Student: The target is a T9SS type A sorting domain-containing protein from Aquimarina sp. RZ0, and the stretch shown may be only one domain of it. The binder is a nanobody, numbered sequentially along the chain, as is the target.
Target sequence: MLMFVLYIIDNNDTFDGINIYPNPIISTISISLEEINDSSVQIMNIIGNVIIDKKMESKMTHIDLQDMPKGMYLMRIRSNNKTVIKKVIKE
Starting nanobody: QVQLVESGGGLVQPGGSLRLSCAASRSINSDYIVGWYRQAPGKERESVASHFDDVDPQYADSVKGRFTISRDNAKNTVYLQMNSLKPEDTAVYYCTTLNLTDLGRSWGQGTQVTVSS

A model of the two together, with the target as the first chain:
Amino acid sequence: MLMFVLYIIDNNDTFDGINIYPNPIISTISISLEEINDSSVQIMNIIGNVIIDKKMESKMTHIDLQDMPKGMYLMRIRSNNKTVIKKVIKE
Amino acid sequence: QVQLVESGGGLVQPGGSLRLSCAASRSINSDYIVGWYRQAPGKERESVASHFDDVDPQYADSVKGRFTISRDNAKNTVYLQMNSLKPEDTAVYYCTTLNLTDLGRSWGQGTQVTVSS
């Protein structure tokens, strides 16, 4: 049985109002924001190629990650002129 | 934009080593992906190594175990240590940075590496 798990490794804990769950992630990631103001999320590989690019139009956004290859990824969340980078692992 | 200048290329025999350097014109912080690409004549440019913050570097399969990317923040410099060089490593090597704040990418002008008897 293959289990696809995505872990968020957050070494950059300087940003309020963003909740990313579950961790570990099996198929769908949920991103919660306190406010929506020109908000978006990108998921990219470590080379910097953007794989997912989604505008966040509500305070809760769901992203299906089931078909992503194993490896390290970066999730870039932009909101209210702030940018947060989260390190995620798909196992 | 960051200006990037590569150095350390040259002619080397198979099995030899070279260390490439990439000097950045301004500070590169943890919000940058840094990397090395290469382009052989008549081929597309390909990623060789990438480094971000404290994440384990990523390498092309063809160079794993032979090449090592590193950086020195005090000198604003990125390195590529190339060991056990092979003729197929012959290419122009380019340093690159991606600023994750604005997704702006910068490229160096390249340094030639030639592996030949």
What is this target, and where does the nanobody sit on it?

Tutor: Domains of this family mark proteins for export through the type IX secretion system of certain bacteria. The site combines strand residues (Tyr7, Ile8, Gln42, Met44, Met72, Leu74, Arg76, Thr83, Ile85, Lys87) with a loop, Asn45 to Val50. It is largely greasy, with Ile46 and Ile47 prominent, and has positive charges at Arg76 and Lys87. All structures and binding outcomes discussed here are computed, not measured.

In the starting model, the binder's Ile33 and Phe52 cover Ile46 and Leu74, Asp53 and Asp54 form salt bridges with Lys87, and Leu100 rests on Met44 and Ile85. The backbones of Leu100 and Thr101 hydrogen-bond to Arg76, while the Arg105 side chain bonds to the backbone of Ile47. This design is the first reference.

Student: The first trial makes two replacements, Asp54→Asn in CDR2 and Asp102→Glu in CDR3. What happens?

Tutor: The pair is expected to bind about as well as the reference, which stays in place. Asp54 has a salt bridge with the target's Lys87; Asn54 has a hydrogen bond to it instead. Asn is neutral but still polar, which may be why little is lost. Residue 102 only grazes Arg76 in either form.

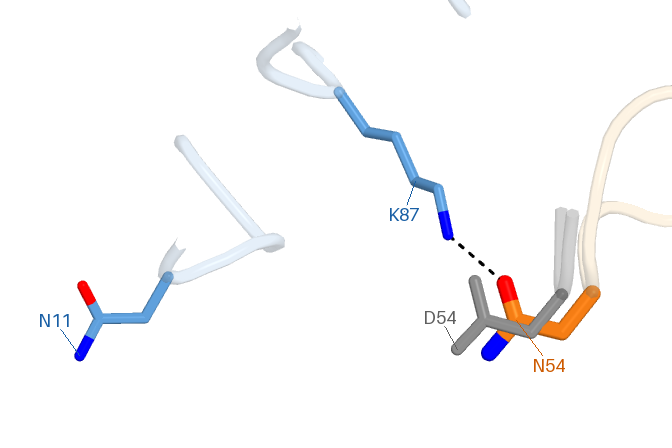
Asp54→Asn, with the old side chain in gray, the new one in orange, and the target's Asn11 and Lys87 in blue. The close-ups each come from a single predicted structure, whose polar contacts are dashed; some don't hold up in repeat predictions, and the text doesn't count them.

Student: Next, Asp54→Lys is combined with Thr101→Ile, in CDR3. How does that pair fare?

Tutor: It is expected to be a weaker binder, so the reference is unchanged. Lys54 has no lasting contact with the target, Asp53 loses its salt bridge with Lys87, and Phe52 no longer rests on that residue. Two positive side chains repel, a likely reason for the disruption. Ile101, meanwhile, gains contact with Thr83 and keeps its backbone bonding, now to Arg76 and Arg78. The pair alone can't settle what each replacement contributes.

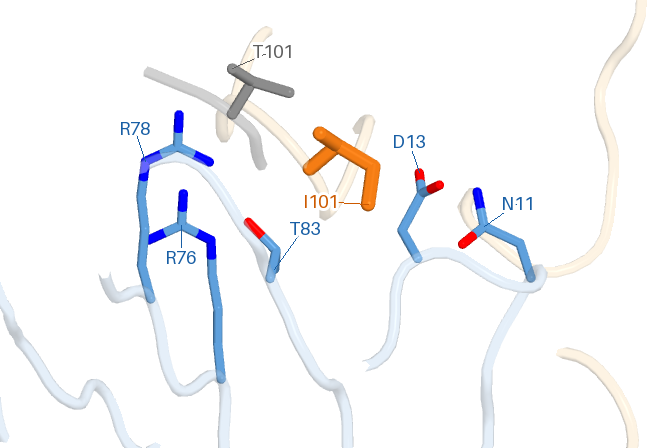
Thr101→Ile beside the target's Asn11, Asp13, Arg76, Arg78 and Thr83.

Student: Two CDR2 neighbors change in the third trial: Phe52→Tyr and Asp54→Gly. Does the interface tolerate that?

Tutor: This one is expected to be a much weaker binder, and the reference stays. Phe52 covers Ile46, Leu74 and Lys87, and Asp54 pairs with Lys87. With both replaced, the model can't place the complex reliably, so there are no new contacts to interpret. Gly54 has no side chain with which to replace the lost charge, but the share owed to Tyr52 is unknown.

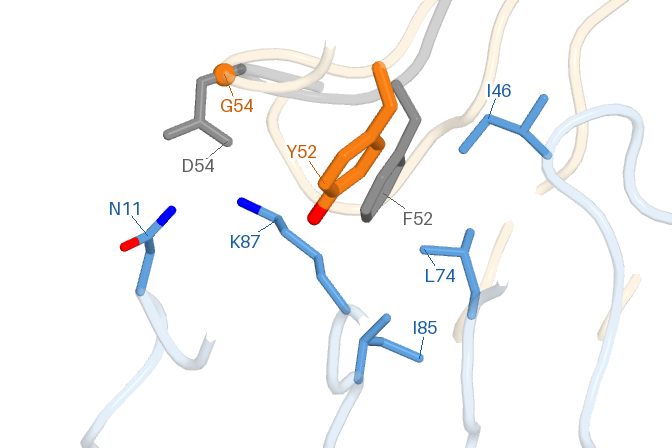
Phe52→Tyr and Asp54→Gly, laid onto the earlier design's pose, near the target's Asn11, Ile46, Leu74, Ile85 and Lys87.

Student: Now a single replacement in CDR3, Leu103→Pro. What does it do?

Tutor: It is expected to be a weaker binder than the reference, which is kept. Leu103 lies against the target's Arg76, whereas Pro103 only brushes Arg78. The backbone bond from Thr101 to Arg76 also disappears. Proline restricts the backbone, so it may disturb the loop as well as shrink the contact.

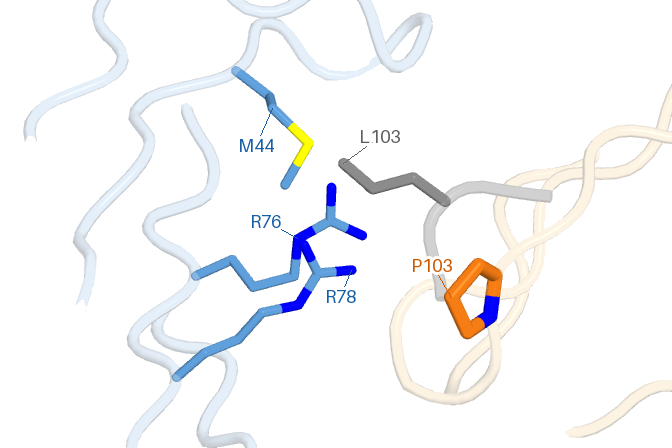
Leu103→Pro near the target's Met44, Arg76 and Arg78.

Student: The fifth trial pairs Ile33→Met in CDR1 with Leu100→Arg in CDR3. Where does that lead?

Tutor: To a design that is expected to be a much weaker binder; the reference holds. Ile33 touches Ile46, Ile47 and Leu74, and Leu100 touches Met44 and Ile85. The new complex has no trustworthy placement. Putting a charged Arg where Leu met greasy residues is a plausible cause, though Met33 may contribute too.

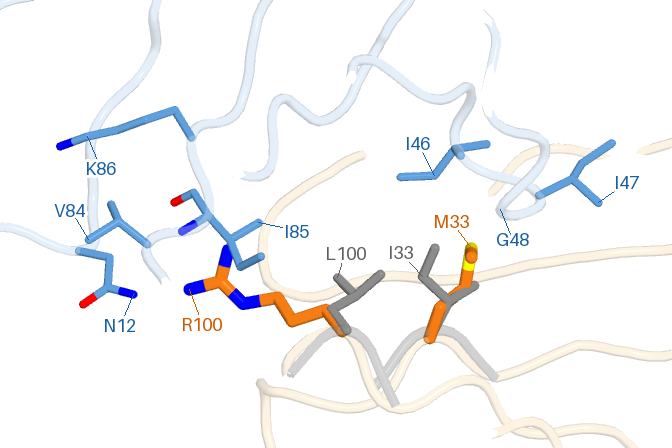
Ile33→Met and Leu100→Arg, laid onto the earlier design's pose, by the target's Asn12, Ile46, Ile47, Gly48, Val84, Ile85 and Lys86.

Student: Asp54 is replaced again, this time alone: Asp54→Met. Is a greasy side chain acceptable there?

Tutor: Not according to the prediction: it is expected to be a weaker binder, and the reference remains. Met54 moves onto the target's Tyr7, but the salt bridges of both Asp54 and Asp53 with Lys87 are gone. Phe52 also loses Lys87, and Ser47 loses Ile47. Met can offer Lys87 neither charge nor a hydrogen bond, which probably outweighs the new contact.

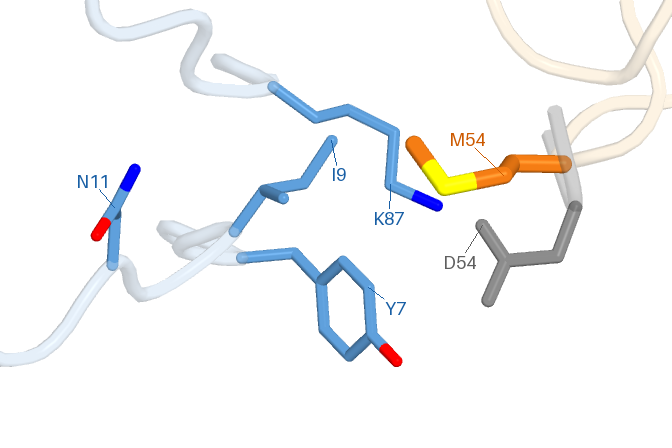
Asp54→Met near the target's Tyr7, Ile9, Asn11 and Lys87.

Student: And Thr101→Ile by itself?

Tutor: Alone, it is expected to be a stronger binder, and it becomes the new reference. The backbone bond to Arg76 stays, and the side chain now rests on the target's Thr83. Ile is larger and greasier than Thr, which probably helps it fill this spot. Since Ile101 helps by itself, the earlier loss alongside Lys54 points to Lys54.

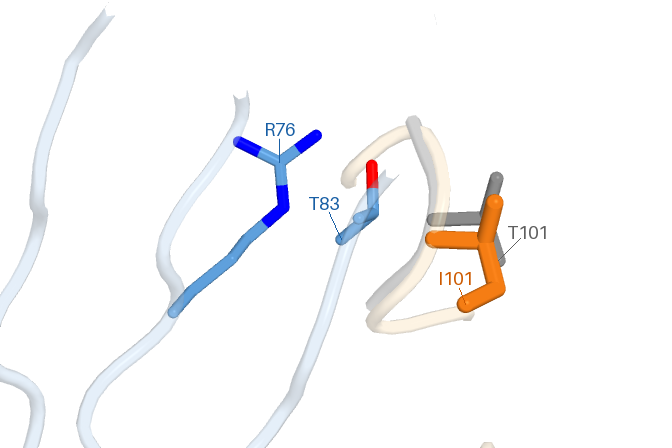
Thr101→Ile beside the target's Arg76 and Thr83.

Student: With Ile101 now in place, the next trial combines Ser50→Ile in CDR2 with Ile101→Val and Asp102→Glu in CDR3. What is the result?

Tutor: The triple is expected to be a weaker binder, so the Ile101 design stays the reference. Ser50 sits on the target's Ile47, but Ile50 just grazes Ile46. Val101 keeps the bond to Arg76 and loses Thr83, perhaps because it is smaller than Ile. Ile33 and Tyr37 also lose contacts in the Ile46–Ile47 loop, although Phe52 gains Ile46. The three effects can't be separated.

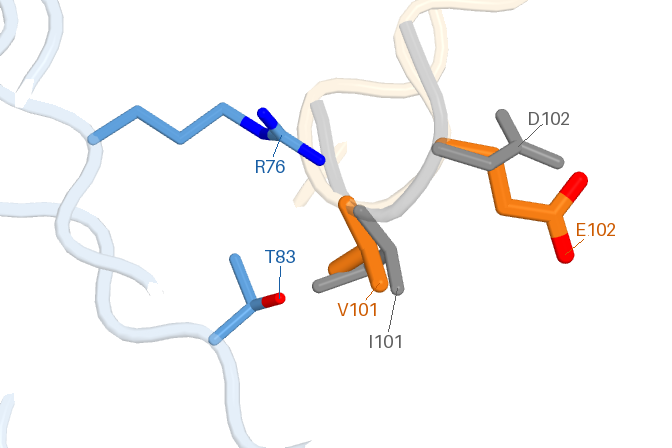
Ile101→Val and Asp102→Glu near the target's Arg76 and Thr83.

Student: The ninth trial trims three side chains at once: Ile33→Val, Phe52→Ala and Leu103→Gly. Can the site bear it?

Tutor: The trimmed design is expected to be a much weaker binder, and the reference is unchanged. In the reference, these residues cover Ile46, Ile47 and Leu74, then Leu74 and Lys87, then Arg76. Afterwards no dependable pose emerges. Less greasy surface is a reasonable explanation, but no single replacement can be blamed.

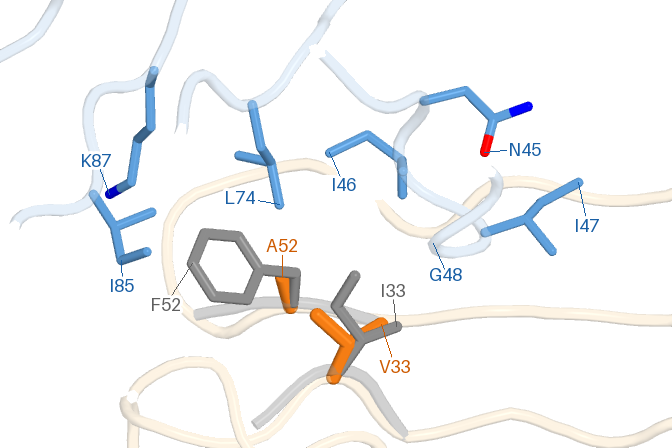
Ile33→Val and Phe52→Ala, laid onto the earlier design's pose, by the target's Asn45, Ile46, Ile47, Gly48, Leu74, Ile85 and Lys87.

Student: What about Phe52→Pro together with Asp54→Glu, both in CDR2?

Tutor: That combination is expected to be a much weaker binder, and the reference stays. Phe52 contacts Leu74 and Lys87, and Asp54 pairs with Lys87; the changed complex can't be positioned with confidence. Glu54 keeps the negative charge, so the loss of the aromatic ring is the likelier problem, but this pair doesn't prove it.

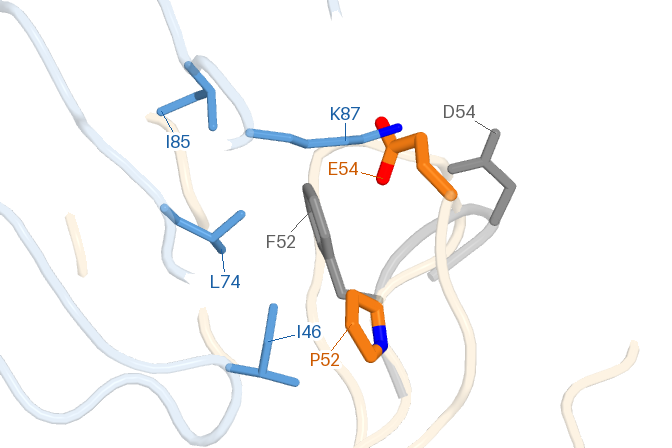
Phe52→Pro and Asp54→Glu, laid onto the earlier design's pose, near the target's Ile46, Leu74, Ile85 and Lys87.

Student: Next come two swaps between greasy residues, Val55→Leu in CDR2 and Leu98→Phe in CDR3. Do they matter?

Tutor: Together they are expected to be a stronger binder, and the design carrying both becomes the reference. Leu55 keeps Val55's contacts with Met72 and Lys87 and adds Ile46. Phe98 keeps Gly48 and adds Met44, while Leu103 picks up Gln42. Both new side chains are larger, which probably widens the greasy contact, but their shares are unknown.

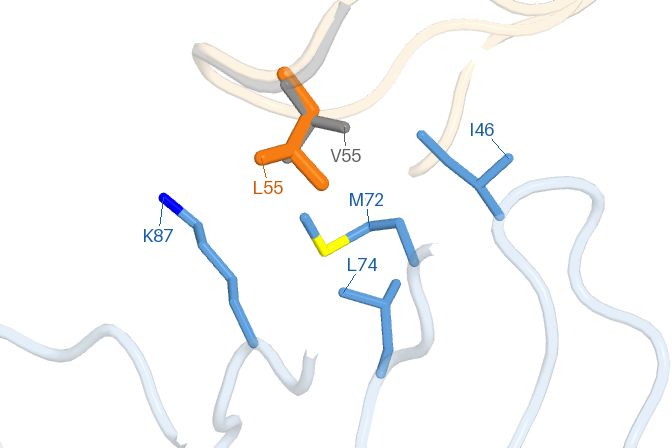
Val55→Leu by the target's Ile46, Met72, Leu74 and Lys87.

Student: Position 101 returns with Ile101→Asn. Would a polar side chain do?

Tutor: It is expected to be a weaker binder, so Ile101 stays in the reference. Asn101 keeps the backbone bond to Arg76 but loses the side-chain contact with Thr83. That bond doesn't depend on a greasy side chain; the packing apparently does.

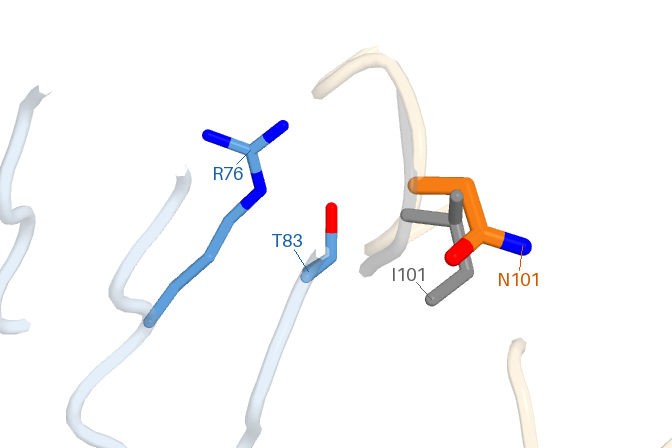
Ile101→Asn beside the target's Arg76 and Thr83.

Student: Phe52→Pro is now tried alone. Does that clear up the earlier pair?

Tutor: Largely. It is expected to be a much weaker binder by itself, and the reference is kept. The contacts with Leu74 and Lys87 have no reliable replacement, because the pose itself is uncertain. Pro is smaller and has no aromatic ring, so it is a poor substitute for Phe. This replacement is enough to account for the earlier failure, whatever Glu54 does.

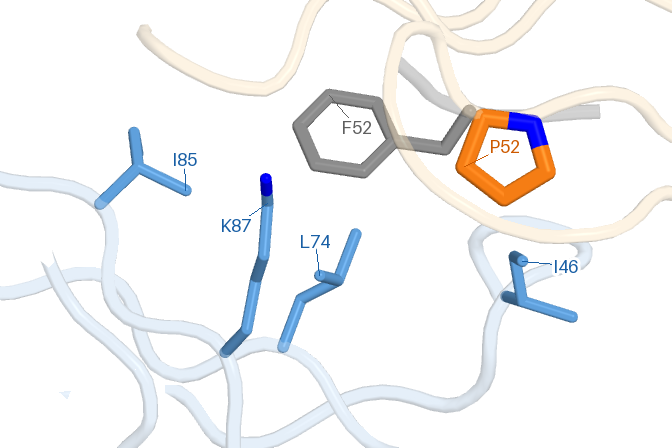
Phe52→Pro, laid onto the earlier design's pose, by the target's Ile46, Leu74, Ile85 and Lys87.

Student: Three loops change in the fourteenth trial: Asp31→Phe in CDR1, Gln58→Val in CDR2 and Leu100→Val in CDR3. How do they do together?

Tutor: The trio is expected to be a stronger binder and becomes the reference. Asp31 has no lasting contact, whereas Phe31 covers the target's Tyr7 and Ile8. Val58 stays on Ile46, as Gln58 did. Val100 keeps its bond to Arg76 and its contact with Ile85 but gives up Met44 and Leu74, while Ile101 gains Ile85. The new aromatic contact is the clearest gain, though the trial doesn't isolate it.

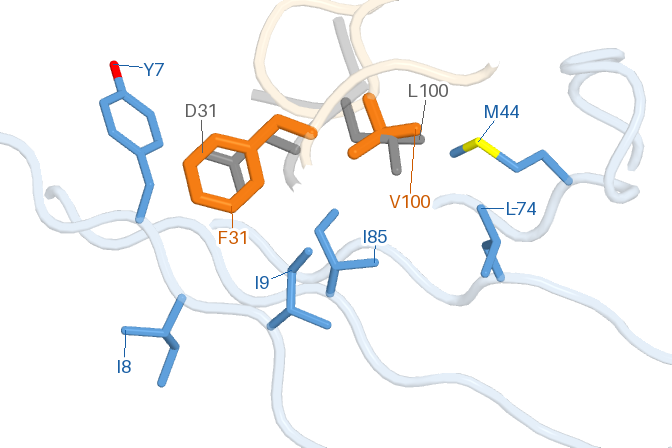
Asp31→Phe and Leu100→Val near the target's Tyr7, Ile8, Ile9, Met44, Leu74 and Ile85.

Student: From that design, Leu55→Asn in CDR2 is joined by Arg105→Ser in CDR3. What follows?

Tutor: The pair is expected to be a much weaker binder, and the reference remains. Asn55 gains a hydrogen bond to Lys87 but loses Ile46. Ser105 has no steady contact, so the bond from Arg105 to the backbone of Ile47 is gone. Ser is much shorter than Arg, which may explain that loss; how the damage divides between the two is open.

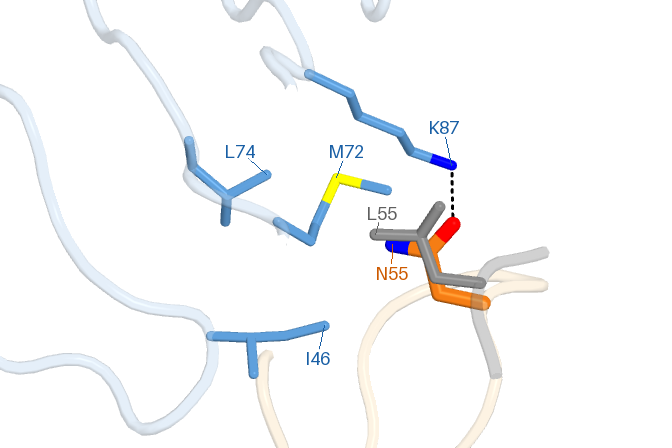
Leu55→Asn by the target's Ile46, Met72, Leu74 and Lys87.

Student: Ile33→Asp is a single replacement in CDR1. What does a charge do there?

Tutor: It is expected to be a much weaker binder, leaving the reference as it was. Ile33 touches Ile46, Ile47 and Leu74, and with Asp33 the model finds no pose it can trust. A negative charge is a bad match for three greasy neighbors, which is the probable reason.

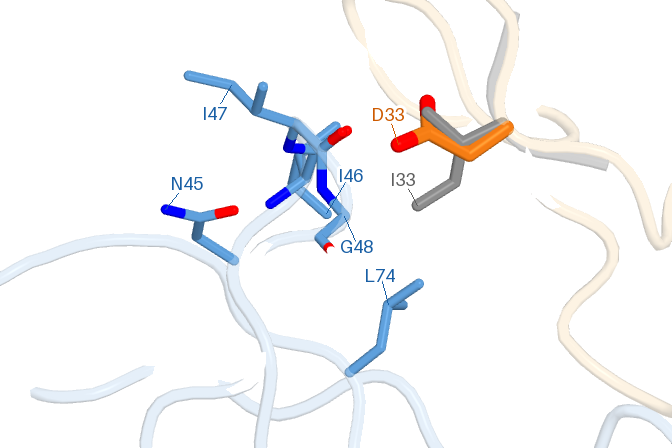
Ile33→Asp, laid onto the earlier design's pose, near the target's Asn45, Ile46, Ile47, Gly48 and Leu74.

Student: The seventeenth trial makes Ser50→Ile and Phe52→Tyr in CDR2, plus Phe98→Leu in CDR3. Is that any better?

Tutor: No, it is expected to be a much weaker binder, and the reference stands. Ile50 touches Ile46 as well as Ile47, and Tyr52 keeps Leu74 and Lys87. Leu98, however, only skims Met44, Ile47 and Gly48. Phe31 loses Ile8, and Ile33 and Tyr37 lose Ile47, while Val100 gains Leu74 and Leu103 gains Met44. These mixed changes don't fully explain so large a drop.

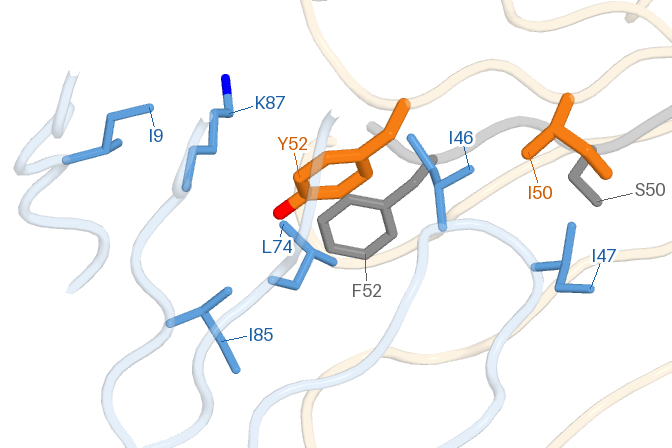
Ser50→Ile and Phe52→Tyr by the target's Ile9, Ile46, Ile47, Leu74, Ile85 and Lys87.

Student: And Leu55→Met in CDR2 with Phe98→Leu and Arg105→Tyr in CDR3?

Tutor: This trio is expected to be a weaker binder, so the reference is retained. Met55 keeps all of Leu55's contacts and adds Leu74. Leu98 keeps Gly48 but loses Met44, and Tyr105 merely grazes Ile47 where Arg105 bonded to its backbone. Elsewhere, Phe31 loses Ile8 and Tyr37 loses Ile47; Leu103 trades Gln42 for Met44, and Phe52 gains Ile9. The weakness seems to lie outside position 55, but that is only an inference.

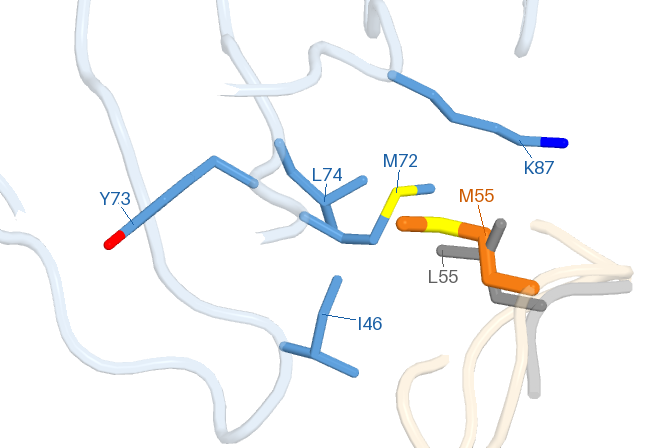
Leu55→Met near the target's Ile46, Met72, Tyr73, Leu74 and Lys87.

Student: Which design is best at the end?

Tutor: The one with Phe31, Leu55, Val58, Phe98, Val100 and Ile101, which is expected to be a much stronger binder than the starting nanobody.
Final design: QVQLVESGGGLVQPGGSLRLSCAASRSINSFYIVGWYRQAPGKERESVASHFDDLDPVYADSVKGRFTISRDNAKNTVYLQMNSLKPEDTAVYYCTTFNVIDLGRSWGQGTQVTVSS

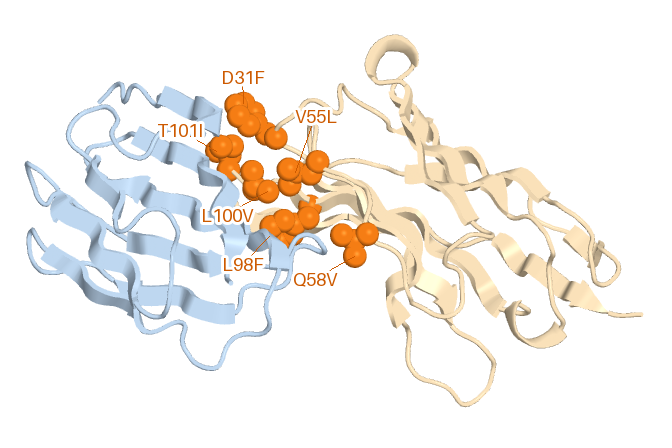
The whole final complex, with the target in pale blue, the binder in pale orange, and the side chains that differ from the start as orange spheres.

Student: So what does this target want from a binder?

Tutor: The predictions favor a greasy surface with a few well-placed polar contacts. At its center, position 33 needs a greasy side chain against Ile46, Ile47 and Leu74; Asp fails there alone, while Met and Val were tried only in company. Position 52 favors Phe. Pro fails alone, and Ala and Tyr appear only in losing combinations.

Facing Lys87, Asp53 and Asp54 supply negative charge. Asn at 54 looks tolerable, but Lys and Met are best avoided. At 101, Ile suits Thr83 better than Thr or Asn, and probably better than Val, while the backbones of 100 and 101 hold Arg76. Leu103 should not become Pro.

Other lessons are less certain because the replacements came together. Phe31, Leu55 and Phe98 add greasy contact in winning combinations, which also include Val58 and Val100. Arg105 seems worth keeping for its bond to the backbone of Ile47, since both designs without it do worse. Ile50 appears only in losing groups, so Ser50 is the safer choice. Above all, the predictions warn against placing a charge in the greasy center or giving up the negative charge facing Lys87 for a greasy or positive side chain.